# Reading a nanobody interface with Psb27

The target is Psb27, a photosystem II lipoprotein from Synechocystis: CDSGTGLTGNYSQDTLTVIATLREAIDLPQDAPNRQEVQDTARGQINDYISRYRRKGDAGGLKSFTTMQTALNSLAGYYTSYGARPIPEKLKKRLQLEFTQAERSIERGV

The starting binder is a nanobody (VHH): EVQLLESGGGEVQPGGSLRLSCAASGFTFSSSAMSWYRQAPGKQREWVSTIKRNGGTEYAESVKGRFTISRDNAKNTLYLQMSSLRAEDTAVYYCATMLNGGAYRYDWFREYWGQGTLVTVKP

The site on Psb27 combines a helical surface, including I46, L75 and Y79, with a stretch from Y82 to P86 that runs from helix into loop. The binder's CDR3 lies against the helices, while its CDR1, CDR2 and framework meet the neighboring stretch. Numbering is sequential along each chain and follows no antibody scheme.

All structures and outcomes here are computed, not measured: each effect comes from comparing predicted interfaces. Every mutant is made from and judged against the reference, the best design so far.

## The base of CDR3

M98N leaves predicted binding about unchanged, and the starting design remains the reference. Methionine rests against target Y79, G83 and A84. Asparagine still touches the first two and hydrogen bonds to the backbone of A84, so a polar contact may make up for the lost nonpolar surface.

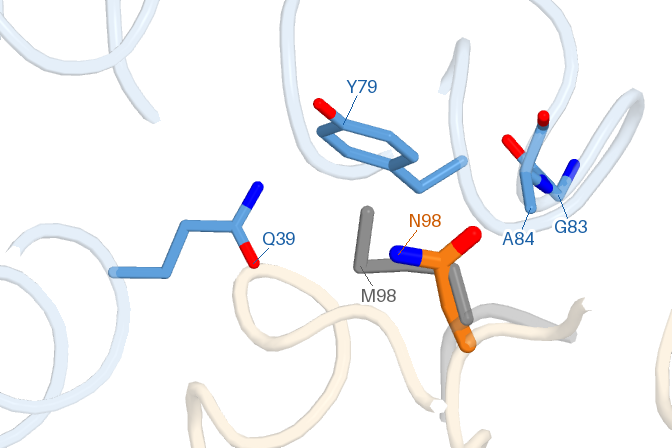
M98N, with the old side chain in gray, the new one in orange, and target Q39, Y79, G83 and A84 in blue. Throughout, dashed lines are the polar contacts of just the one model drawn; the text counts only contacts that most of the models share.

M98Y probably ranks lower and is set aside. Tyrosine keeps methionine's partners and adds hydrogen bonds to target R35 and Q39. However, binder F109 leaves target Y79, and binder R110 loses its salt bridge to target D40. The ring may gain its bonds at the cost of displacing the rest of CDR3.

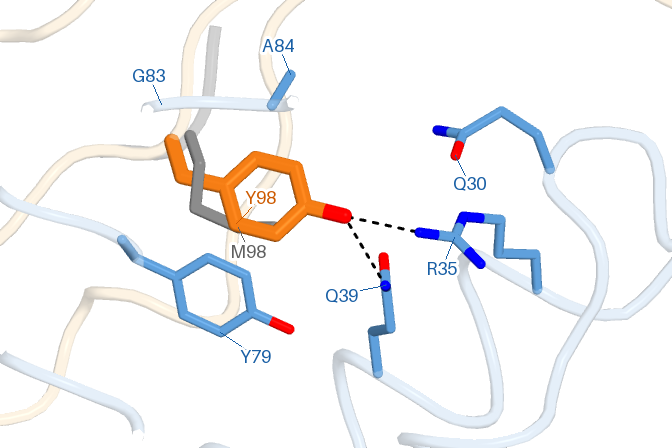
M98Y among target R35, Q39, Y79, G83 and A84.

## CDR3 against the helices

W108I is predicted to boost binding, and this mutant becomes the reference. Isoleucine retains tryptophan's contacts with target I46, L75 and Y79 and also reaches A76. New hydrogen bonds link binder N100 to target A76 and T80, and binder Y106 to target N73, although the salt bridge to target D40 goes. A compact hydrophobic side chain seems to let the loop settle more snugly on this nonpolar patch.

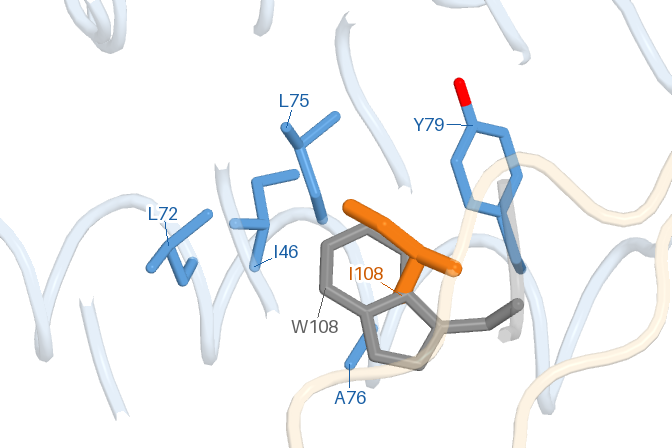
W108I beside target I46, L72, L75, A76 and Y79.

Y104D ranks slightly higher and is carried forward. Tyrosine lies against target R54, whereas aspartate only grazes it and forms no salt bridge despite its opposite charge. The small gain may be indirect, since binder R105 now hydrogen bonds to target N73.

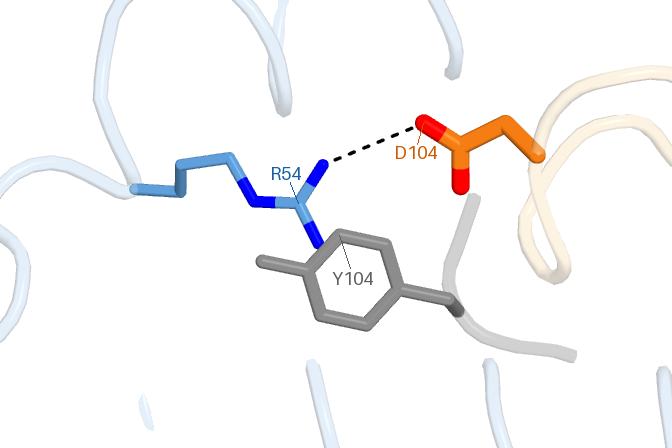
Y104D near target R54, with the old binder superimposed on the new pose.

With D104G and R110Y together, predicted binding is improved, and both edits enter the reference. Glycine gives up the faint contact with target R54. Tyrosine lies against target R43 as arginine does, but without putting two positive charges side by side. Target R43 also gains a hydrogen bond to the backbone of binder F109, while losing a salt bridge to binder D107. Relief of repulsion and a more flexible loop are both plausible causes, and neither edit is tested alone.

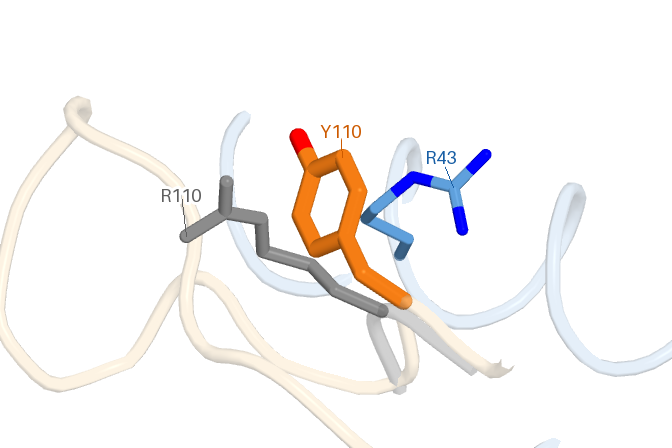
R110Y next to target R43.

R105V probably ranks worse, so arginine stays. Its hydrogen bond to target N73 gives way to glancing contacts with N73 and A76, and binder Y106 stops packing against that asparagine. Valine may lack the reach and polar tip that suit this spot.

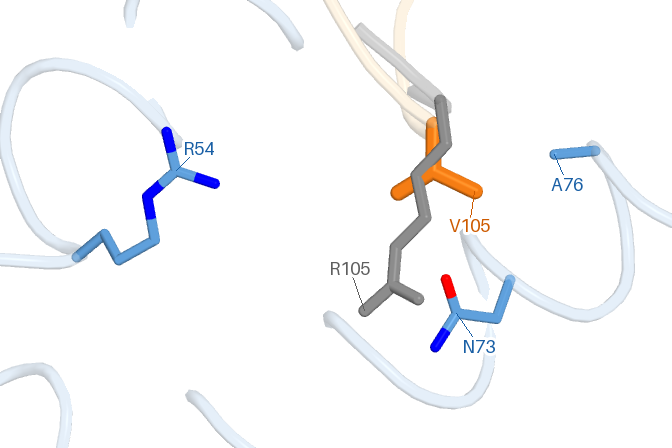
R105V with target R54, N73 and A76.

Y110Q is predicted to diminish binding sharply and is discarded. In the reference, tyrosine leans on target R43, but the mutant cannot be placed reliably on the target, so its contacts are unknown. An aromatic ring can offer arginine a broad, flat face, which glutamine may be unable to replace.

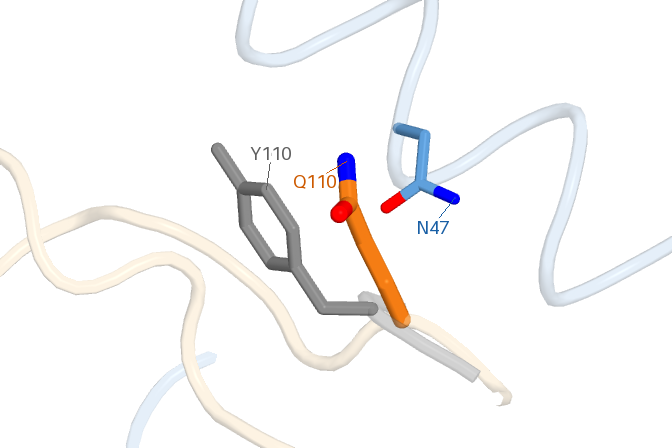
Y110Q and target N47, with the old binder overlaid on the new pose.

## Along CDR3, from base to hydrophobic patch

M98D ranks far lower and is dropped. Methionine's contacts with target Y79, G83 and A84 have no trustworthy counterpart, because the mutant's pose is uncertain. Similarly sized asparagine is tolerated in the starting design, which suggests that the trouble is a negative charge held against a ring and backbone carbonyls.

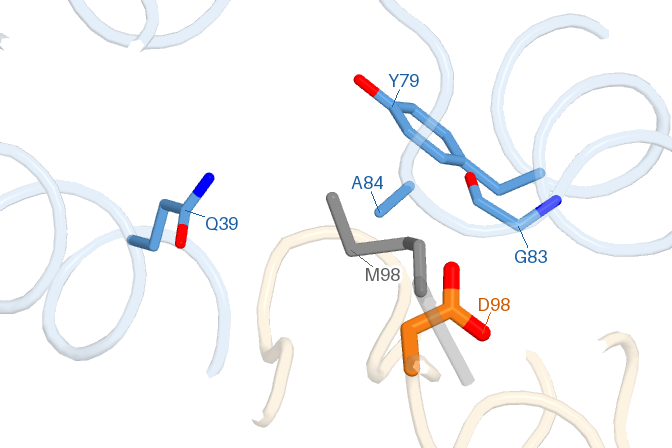
M98D with target Q39, Y79, G83 and A84.

The double mutant D107K and F109K ranks far worse, and neither edit is kept. In the reference, binder D107 hydrogen bonds to target N47, and binder F109 nestles among target L22, A25, Q39, A42, I46, L75 and Y79. No convincing complex emerges with the lysines. Burying a charge in that largely nonpolar pocket should be costly, as should adding positive charge near target R43, but the two effects cannot be separated.

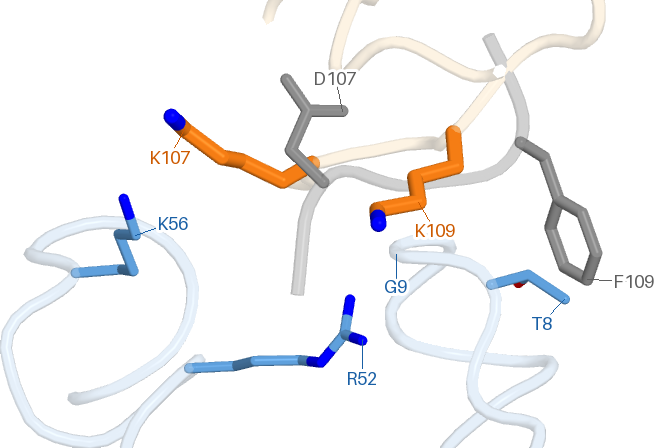
D107K and F109K with target T8, G9, R52 and K56, the old binder superimposed on the new pose.

Predicted binding is greatly reduced by I108W, so isoleucine remains. Its fit against target I46, L75, A76 and Y79 gives way to an uncertain placement of the binder. This edit merely restores the starting residue, but positions 104 and 110 have since changed, and the loop may now sit in a way that leaves no room for tryptophan.

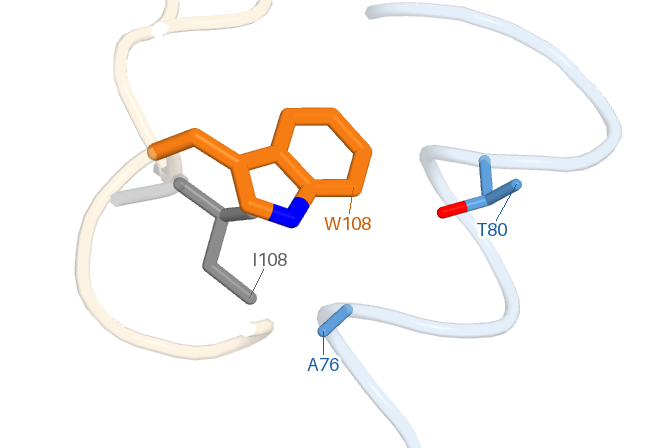
I108W with target A76 and T80, the old binder overlaid on the new pose.

## Around target Y82 and N73

A33S ranks about level with the reference and is not adopted. Serine keeps alanine's contact with target Y82 and adds a hydrogen bond to the backbone of target S81. Meanwhile, binder R105 loses its bond to target N73, so gains and losses may cancel.

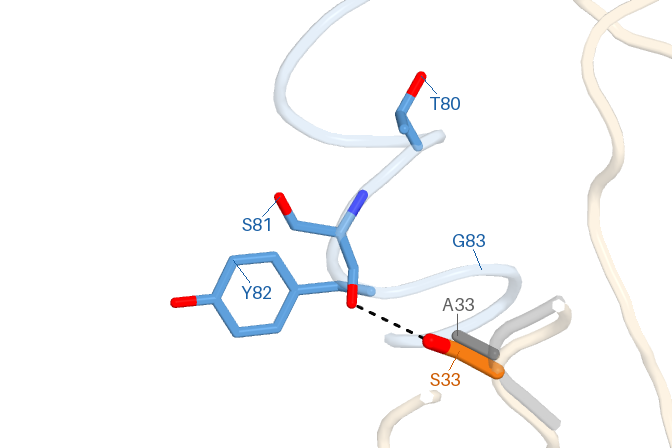
A33S beside target T80, S81, Y82 and G83.

R105T ranks much lower and is rejected. Where arginine reaches target N73, the threonine mutant yields no dependable pose. Threonine is polar but short and branched like valine, which suggests that polarity alone is not enough here.

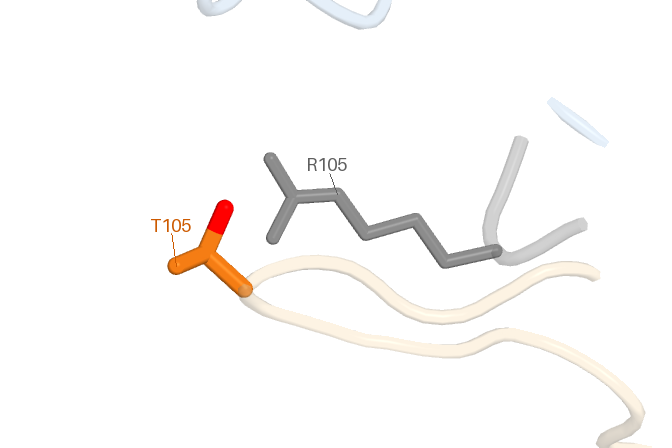
R105T, with the old binder superimposed on the new pose.

K52V is predicted to diminish binding greatly, and the reference keeps its lysine. That CDR2 residue lies against target Y82, while the valine mutant has no reliable docking arrangement. Lysine's long chain and charged tip can both pair well with an aromatic ring, and valine may be too short to substitute.

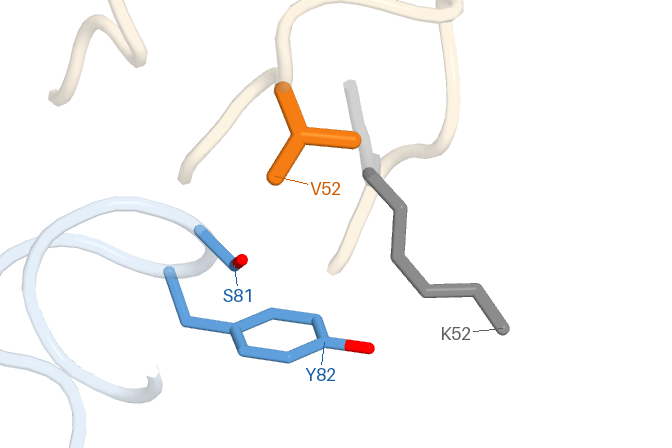
K52V near target S81 and Y82.

R105I ranks far worse and is not retained. Like valine, isoleucine only brushes target N73 and A76 and cannot form arginine's hydrogen bond. Farther away, binder R45 loses target D31, and binder F109 loses target L22. The A33S mutant loses the same hydrogen bond without penalty, so arginine's shape or charge may matter as well.

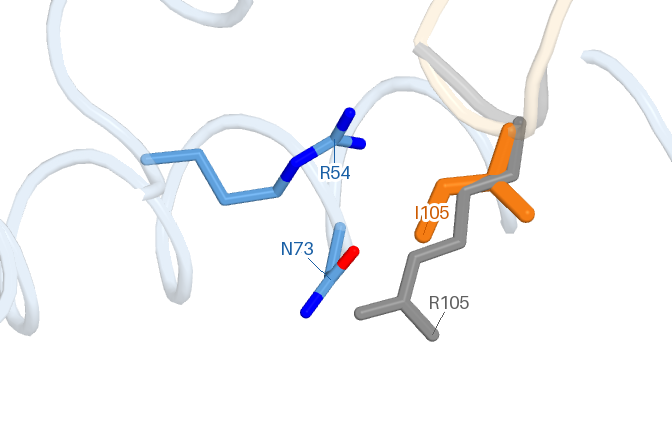
R105I with target R54 and N73.

## The two ends of CDR3

With T97Y, predicted binding is much reduced, and threonine stays. Both side chains make only marginal contact with target A84. Binder R45 and R105 lose their hydrogen bonds to the target, while binder N100 gains packing against target Y79 and T80. These shifts do not clearly explain so large a drop.

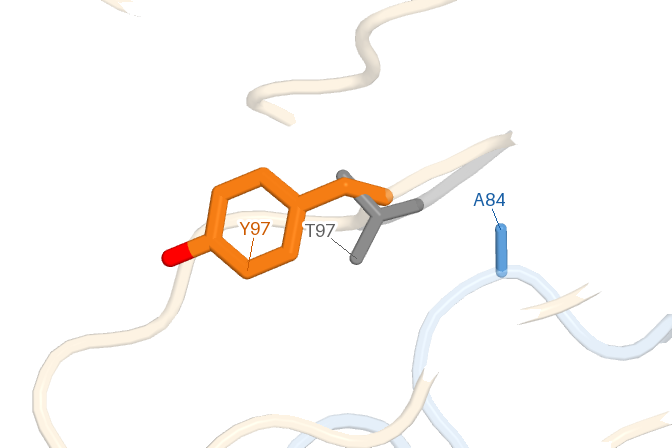
T97Y near target A84.

E111N ranks far lower, leaving the reference as it is. Glutamate forms a salt bridge with target R35 and touches target Q39, whereas the mutant's position on the target is uncertain. Asparagine is shorter and neutral, so losing the charge pair is a likely cause.

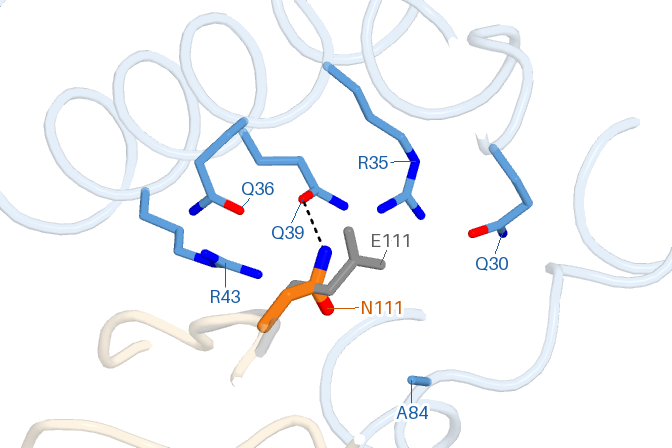
E111N among target R35, Q36, Q39 and R43.

## The whole interface

The best design carries Y104G, W108I and R110Y. It ranks far higher than the starting nanobody, and its interface is predicted with confidence.

Its sequence is: EVQLLESGGGEVQPGGSLRLSCAASGFTFSSSAMSWYRQAPGKQREWVSTIKRNGGTEYAESVKGRFTISRDNAKNTLYLQMSSLRAEDTAVYYCATMLNGGAGRYDIFYEYWGQGTLVTVKP

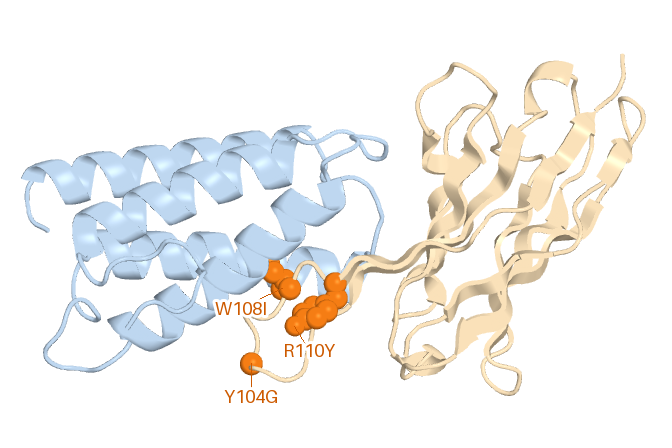
The final complex, with the target in pale blue, the binder in pale orange, and side chains that differ from the start as orange spheres.

The predictions favor a CDR3 that fills the nonpolar surface around target I46, L75 and Y79, using compact I108 and aromatic F109. Around that core, they favor binder Y110 against target R43, acidic E111 opposite target R35, and long, polar R105 near target N73. Binder position 104 appears to need no side chain, and position 98 suits methionine or, at least in the starting design, neutral asparagine. Outside CDR3, binder K52 covers target Y82, while binder Y37, W47 and E58, untested here, hold the target loop from A84 to P86.

The same predictions argue against tryptophan at binder position 108, tyrosine at 97 and probably 98, aspartate at 98, paired lysines at 107 and 109, and short, branched residues at 52 or 105. They also disfavor trading the ring at 110 or the charge at 111 for a neutral amide.